# Tuning a nanobody against a STAS-like domain

Our target is a STAS-like domain-containing protein from Nitrobacteraceae: MVMEMRERIVVARTSGRADTAEQGSRLYDALCNALARRDVIVELDFQSITTATSSFANLAFVQLLTRWPLAELKHRLRVVNSTRQINEMIKSRLEREGNSGKAVA

Our starting nanobody, numbered sequentially along its chain: QVQLVESGGGLVQAGGSLRLSCAASGSISSINSTGWYRQAPGKQRELVATILSGGRTVYADSVKGRFTISRDNAKNTVYLQMNSLKPEDTAVYYCRHFYVTADTARSYWGQGTQVTVSS

Predicted structure:
Amino acid sequence: MVMEMRERIVVARTSGRADTAEQGSRLYDALCNALARRDVIVELDFQSITTATSSFANLAFVQLLTRWPLAELKHRLRVVNSTRQINEMIKSRLEREGNSGKAVA
Amino acid sequence: QVQLVESGGGLVQAGGSLRLSCAASGSISSINSTGWYRQAPGKQRELVATILSGGRTVYADSVKGRFTISRDNAKNTVYLQMNSLKPEDTAVYYCRHFYVTADTARSYWGQGTQVTVSS
Repeated sequence: MVMEMRERIVVARTSGRADTAEQGSRLYDALCNALARRDVIVELDFQSITTATSSFANLAFVQLLTRWPLAELKHRLRVVNSTRQINEMIKSRLEREGNSGKAVA
Repeated sequence: QVQLVESGGGLVQAGGSLRLSCAASGSISSINSTGWYRQAPGKQRELVATILSGGRTVYADSVKGRFTISRDNAKNTVYLQMNSLKPEDTAVYYCRHFYVTADTARSYWGQGTQVTVSS
């Protein structure tokens, strides 16, 4: 039996805030390090952060789609202690870009 | 802006091999991944294989062990080597190039190349 491992990333400690692309890149680097281990579930703790910009979401989360498929990210990333705005920003952008480019009716 | 041209498709007997190429031209972002997708008549487009920006490869279960994706950075070309082809591999194969900047995320798709595997 393979046991799932968990790693917690406190976003405020990693990026400071969720306002800029540079802050997103710092979170991206931490996420890449954690996700490099295939058996790890990453718990993203947004304590103390109430909003995230699209620039932050692009560089922290959408950029992960260049390295991991959407289905794997959905399984391996858990956002906790967040707000509805943060959840929708992350979810909508990941789903838009993870499913994009289809010309199917 | 990036243009993608797929080639290498055709008709092949079951058990045969084909090599698809996806050549990219134009301005290419520093962060990208390239993948192959396929769509059979009446079905949704599905991921076949992707080579991610870090070099990691991902394969659909149905093609693992038979297909190999690779990249030639000097030619801006990604290849899909398809071995042990089966009739169920028949589809239009599309190349996708994906990149992200602070302002945008974009997918570029080729026009597709037909692969037909006869029994």

All the structures here are computed, so read every effect on binding as a prediction rather than a measurement.

## Serine 33 to asparagine

We begin in the nanobody's CDR1 with serine 33 to asparagine, and predicted affinity rises. Both side chains rest against the target's helical Thr66. Over in CDR3, Ala102 gains contact with target Leu59, while Thr101 loses a backbone hydrogen bond to target Asn58. That exchange doesn't clearly explain the gain, but this variant becomes the current lead.

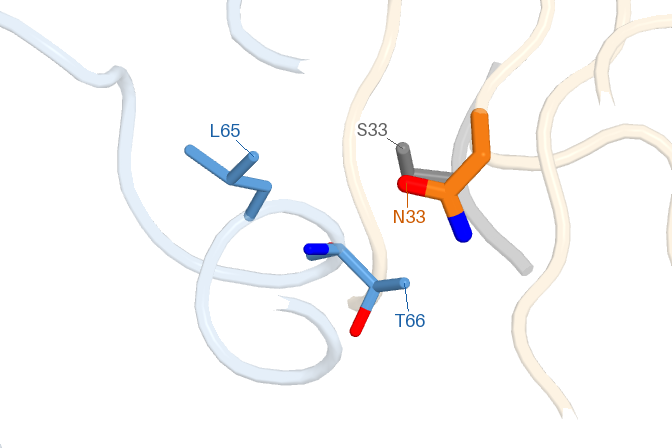
Serine 33 to asparagine beside target Leu65 and Thr66, with the old side chain gray, the new one orange and target residues blue. These views use one predicted model apiece and draw its polar contacts as dashes; some don't hold up in repeat predictions, and the text doesn't count them.

## Valine 100 to threonine, threonine 101 to serine

Next we try valine 100 to threonine with threonine 101 to serine, both in CDR3. Predicted affinity falls sharply, and the model finds no convincing pose. In the current lead, Val100 lies against target Asn58, Val62 and Gln63, while Thr101 only grazes the surface. A hydroxyl may be unwelcome beside the hydrophobic Val62, though we can't separate the two substitutions.

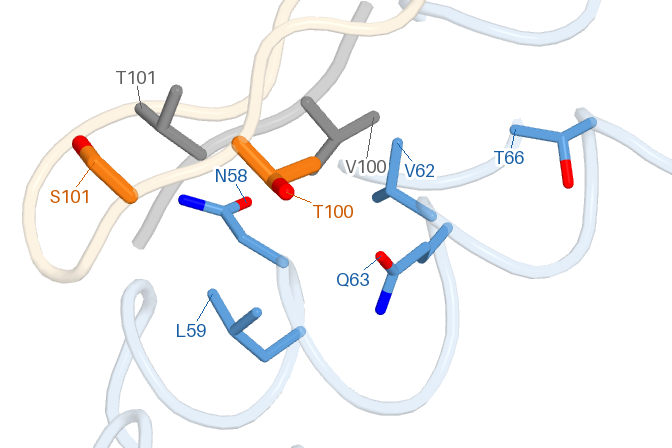
Valine 100 to threonine and threonine 101 to serine, with target Asn58, Leu59, Val62 and Gln63.

## Phenylalanine 98 to tryptophan

With phenylalanine 98 to tryptophan, in CDR3, predicted affinity falls. The larger ring meets the same target residues, Leu65, Thr66 and Glu97, but the nanobody shifts. In CDR2, Ser53 loses its hydrogen bonds to target Thr66, and Leu52 leaves target Trp68. New contacts from the nanobody's Ala105 to target Asn58 and Val62 apparently don't make up for that.

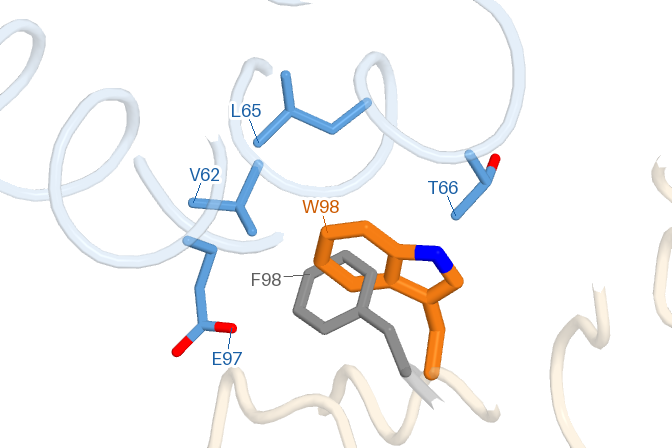
Phenylalanine 98 to tryptophan among target Val62, Leu65, Thr66 and Glu97.

## Valine 100 to proline, threonine 104 to serine

Valine 100 to proline, paired with threonine 104 to serine, brings a large fall in predicted affinity. No reliable pose emerges. The nanobody's Thr104 only brushes target Asn58, so suspicion rests on position 100, where proline could bend CDR3 away from target Val62 and Gln63.

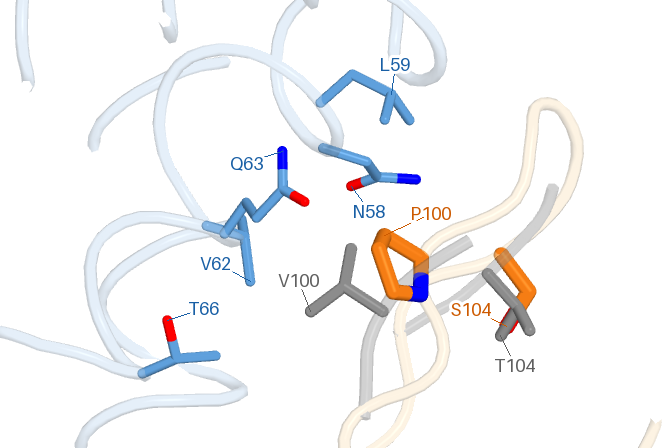
Valine 100 to proline and threonine 104 to serine, with target Asn58, Val62 and Gln63.

## Threonine 104 to aspartate, alanine 105 to leucine

Now take threonine 104 to aspartate and alanine 105 to leucine. Predicted affinity drops steeply, and the docking becomes uncertain. The nanobody's Ala105 sits against target Glu97, where leucine may not fit, and a new negative charge nearby could repel that glutamate.

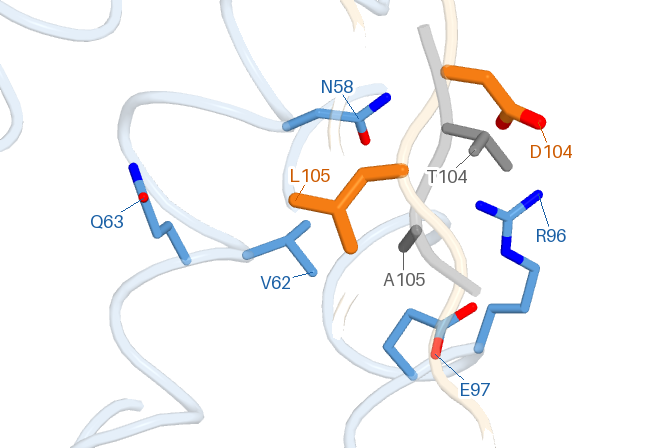
Threonine 104 to aspartate and alanine 105 to leucine near target Asn58, Val62 and Glu97.

## Arginine 56 to isoleucine

In CDR2, arginine 56 to isoleucine lowers predicted affinity. The arginine forms a salt bridge with target Glu72, which a hydrocarbon side chain cannot replace. That is a plausible cause, although the variant has no dependable pose to check. Our current lead still carries only the Asn33 substitution.

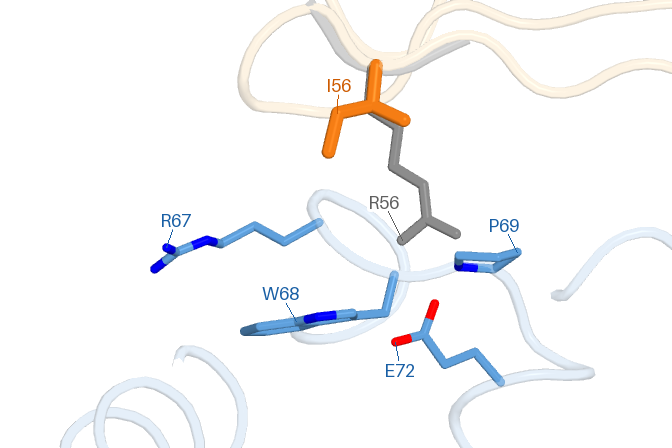
Arginine 56 to isoleucine, laid onto the earlier pose, near target Arg67, Trp68 and Glu72.

## Phenylalanine 98 to tryptophan, valine 100 to isoleucine

Here we combine phenylalanine 98 to tryptophan with valine 100 to isoleucine, and predicted affinity rises sharply. Trp98 keeps the old ring's target contacts and adds Val62. Ile100 trades target Asn58 and Val62 for Leu59, keeping Gln63. The pose shifts, again costing the nanobody's Ser53 its hydrogen bonds, while framework Asp61 gains a salt bridge to Arg38 in a target loop.

Remember that tryptophan alone was a setback. Isoleucine makes the difference on that background, perhaps by filling the shifted interface better, though we haven't seen it alone. Both substitutions enter the current lead.

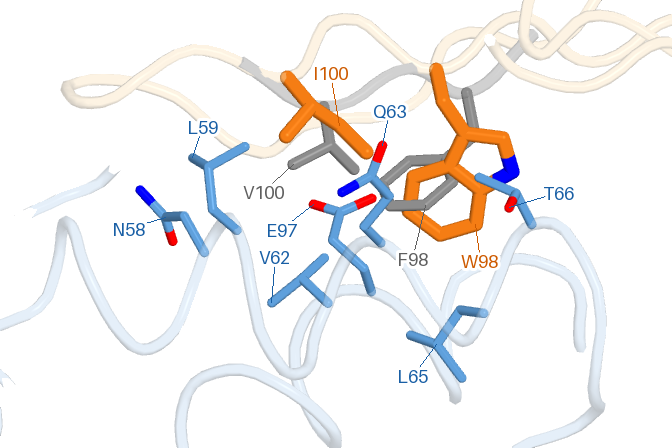
Phenylalanine 98 to tryptophan and valine 100 to isoleucine, with target Leu59, Val62, Gln63, Leu65, Thr66 and Glu97.

## Alanine 102 to proline, threonine 104 to arginine

Predicted affinity holds about steady for alanine 102 to proline with threonine 104 to arginine. Pro102 preserves the backbone hydrogen bonds to target Ser55 and Asn58 and adds contact with target Ala21. Arg104, like the threonine, hardly reaches target Asn58. The pair seems tolerated, but we keep the current lead.

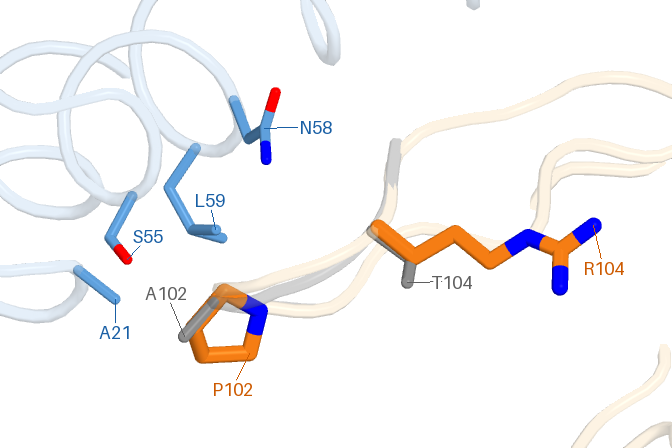
Alanine 102 to proline and threonine 104 to arginine beside target Ala21, Ser55 and Asn58.

## Alanine 102 to leucine, alanine 105 to tryptophan

When we try alanine 102 to leucine and alanine 105 to tryptophan, predicted affinity plunges. The model cannot settle on a pose. In the current lead, Ala102 holds its backbone close to target Ser55 and Asn58, and Ala105 nestles against target Asn58 and Val62. Bulk at either position could pry CDR3 off this helix.

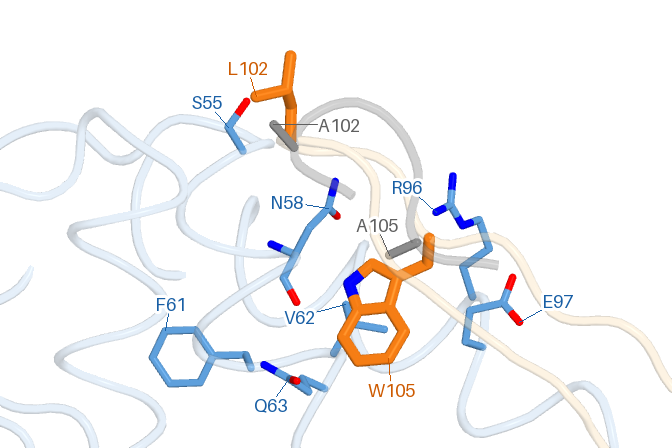
Alanine 102 to leucine and alanine 105 to tryptophan, laid onto the earlier pose, with target Ser55, Asn58 and Val62.

## Leucine 52 to glutamine, arginine 56 to histidine

Back in CDR2, leucine 52 to glutamine with arginine 56 to histidine makes predicted affinity fall a long way. Yet the contacts look attractive. Gln52 stays against target Arg67 and adds hydrogen bonds to target Tyr28 and Thr66. His56 replaces a like-charge encounter with that arginine by a hydrogen bond. The nanobody's Trp98 does lose target Val62, but the contacts don't explain so large a fall.

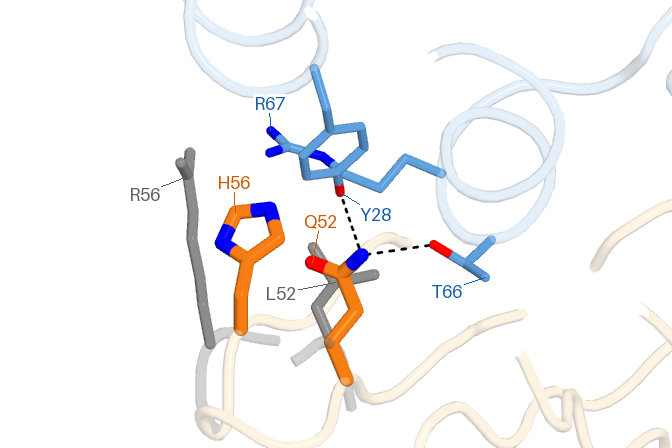
Leucine 52 to glutamine and arginine 56 to histidine, with target Tyr28, Thr66 and Arg67.

## Asparagine 33 to alanine, aspartate 103 to threonine

This step pairs asparagine 33 to alanine with aspartate 103 to threonine, and predicted affinity rises. Ala33 still touches target Thr66, and position 103 remains marginal beside target Asn58. The nanobody's Thr50 gains a hydrogen bond to the backbone of target Thr66, and Ile100 picks up target Asn58, though Trp98 loses target Val62. A smaller residue at 33 may allow a closer fit, or shedding the charge at 103 may help. We carry both into the current lead.

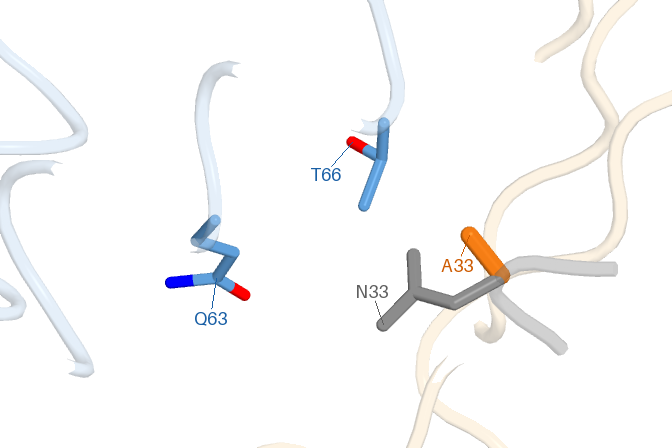
Asparagine 33 to alanine beside target Gln63 and Thr66.

## Threonine 104 to asparagine, arginine 106 to tryptophan

Predicted affinity falls heavily with threonine 104 to asparagine and arginine 106 to tryptophan. You might expect relief, since the nanobody's Arg106 sits near the target's positively charged Arg96. But Trp106 only skims target Glu97, Asn104 remains peripheral, and framework Trp109 loses its packing on target Gly101. Perhaps the arginine supports the loop's shape or complements the nearby glutamate.

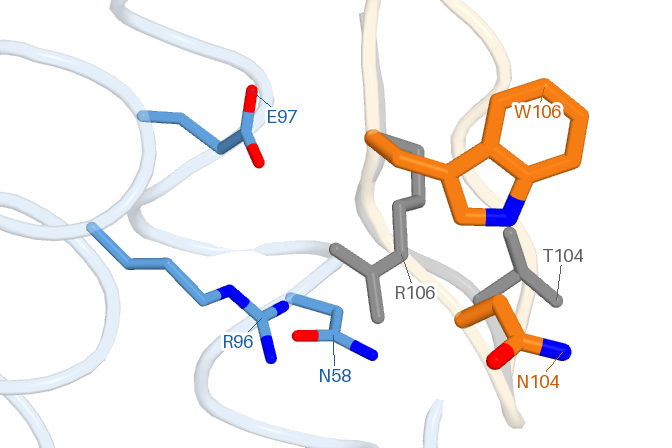
Threonine 104 to asparagine and arginine 106 to tryptophan, with target Asn58, Arg96 and Glu97.

## Alanine 33 to serine, serine 107 to asparagine

Alanine 33 to serine, together with serine 107 to asparagine, sends predicted affinity far down. Ser33 has just a faint contact with target Thr66. Asn107, in CDR3, still hydrogen-bonds to target Glu97 and now reaches target Ser100. However, the nanobody's Arg96 loses its salt bridge to that glutamate, and framework Arg45 lets go of target Gly101. The longer side chain at 107 may be unsettling its neighbors.

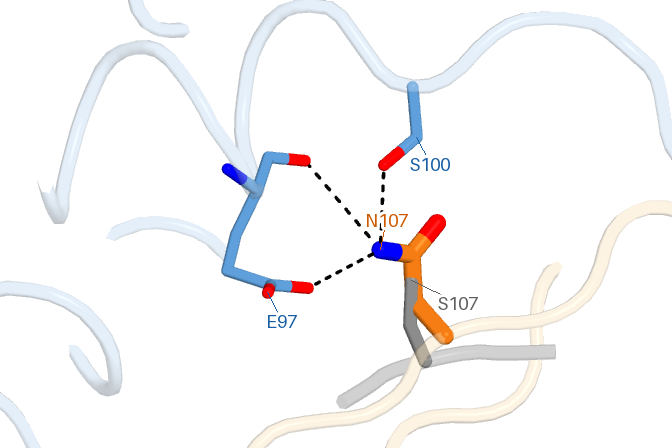
Serine 107 to asparagine beside target Glu97 and Ser100.

## Arginine 96 to alanine, serine 107 to arginine

What about the nanobody's arginine 96 to alanine, with serine 107 to arginine? Predicted affinity falls sharply. Arg96 supplies a salt bridge to target Glu97 and hydrogen bonds to that residue's backbone and to target Ser100; alanine makes no lasting contact. Arg107 bonds only to the glutamate's backbone, so the relocated charge apparently can't do the same job.

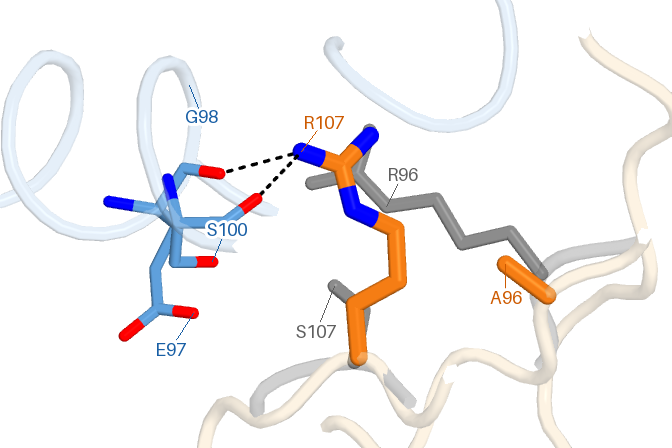
Arginine 96 to alanine and serine 107 to arginine, with target Glu97, Gly98 and Ser100.

## Arginine 96 to isoleucine, serine 107 to threonine

For the nanobody's arginine 96 to isoleucine and serine 107 to threonine, the fall in predicted affinity is large. Thr107 keeps serine's hydrogen bonds to target Glu97, but Ile96 finds no stable partner. The nanobody's Trp98 also loses that glutamate, and Ile100 loses target Leu59. With the bonds at 107 preserved, the missing arginine is the likelier cause.

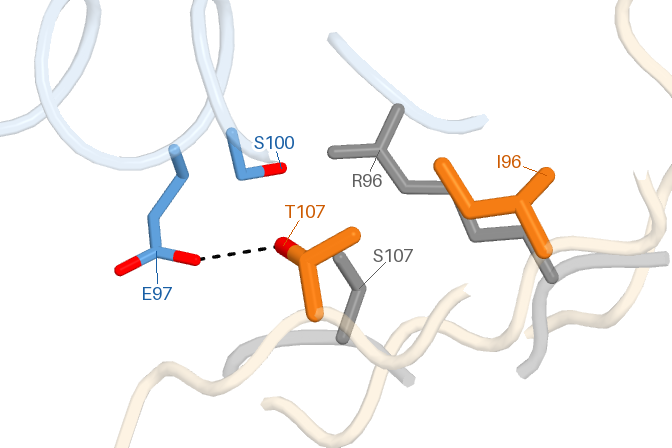
Arginine 96 to isoleucine and serine 107 to threonine beside target Glu97 and Ser100.

## Leucine 52 to asparagine, alanine 102 to leucine

Leucine 52 to asparagine with alanine 102 to leucine cuts predicted affinity deeply. Asn52 gives up the packing against target Arg67. Leu102 loses the backbone hydrogen bonds to target Ser55 and Asn58, and the nanobody's Ile100 slips off target Val62. Both CDR2 and CDR3 lose contacts, so either substitution could be responsible.

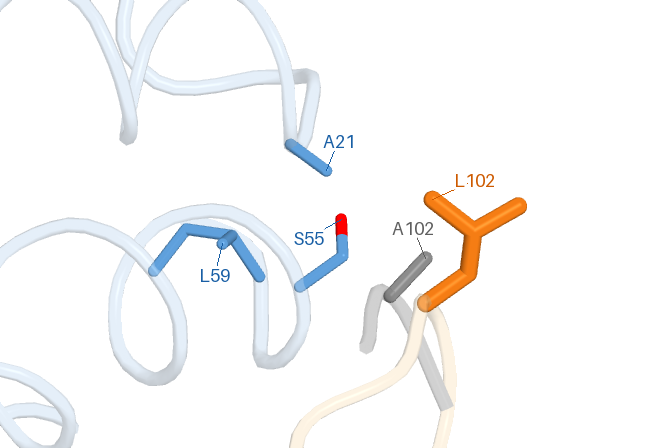
Alanine 102 to leucine near target Ala21, Ser55 and Leu59.

## Alanine 102 to phenylalanine, threonine 104 to phenylalanine

With alanine 102 to phenylalanine and threonine 104 to phenylalanine, predicted affinity falls steeply. Phe102 reaches target Ala21 and keeps the backbone bond to target Ser55, but loses the one to Asn58. Phe104 hardly engages, and Ile100 again leaves target Val62. Since compact proline was tolerated at 102, we can infer that bulk there may displace the loop.

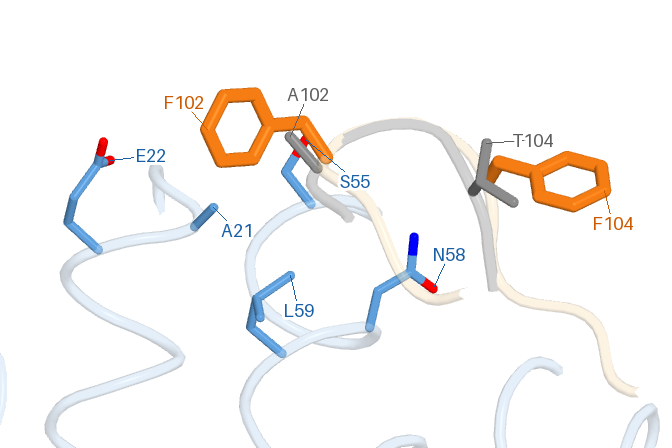
Alanine 102 to phenylalanine and threonine 104 to phenylalanine, with target Ala21, Ser55, Asn58 and Leu59.

## What this target wants from a binder

The best design overall carries serine 33 to alanine, phenylalanine 98 to tryptophan, valine 100 to isoleucine and aspartate 103 to threonine. Its predicted affinity is far above the starting nanobody's, and its interface is modeled with confidence.

Here is its sequence: QVQLVESGGGLVQAGGSLRLSCAASGSISSINATGWYRQAPGKQRELVATILSGGRTVYADSVKGRFTISRDNAKNTVYLQMNSLKPEDTAVYYCRHWYITATTARSYWGQGTQVTVSS

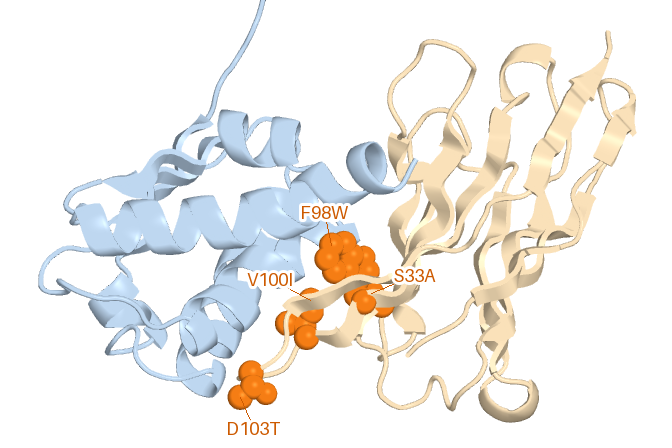
The final complex, with the target pale blue, the nanobody pale orange and side chains that differ from the start as orange spheres.

The predictions favor a hydrophobic center in CDR3, with Trp98 against target Leu65, Thr66 and Glu97, and Ile100 against target Asn58, Leu59, Val62 and Gln63. Treat them as a pair, since the tryptophan fares worse alongside valine. They also favor compact residues at nanobody positions 102 and 105, which appear to let the loop's backbone hydrogen-bond to target Ser55 and Asn58.

Around target Glu97 and Ser100, the preferred chemistry is polar: the nanobody's Arg96 supplies a salt bridge and Ser107 a small hydrogen-bonding side chain, while framework Arg45 and Trp109 hold target Gly101. Near target Thr66 and Arg67, the best design uses a small Ala33 and a hydrophobic Leu52.

The predictions argue against threonine or proline at nanobody position 100, bulk at 102 or 105, polar replacements for Leu52, and removing the nanobody's arginines at 56, 96 or 106. Most of those warnings come from paired substitutions, so individual blame remains uncertain. They also caution against chasing an extra hydrogen bond or removing a like-charge neighbor at the expense of the surrounding fit.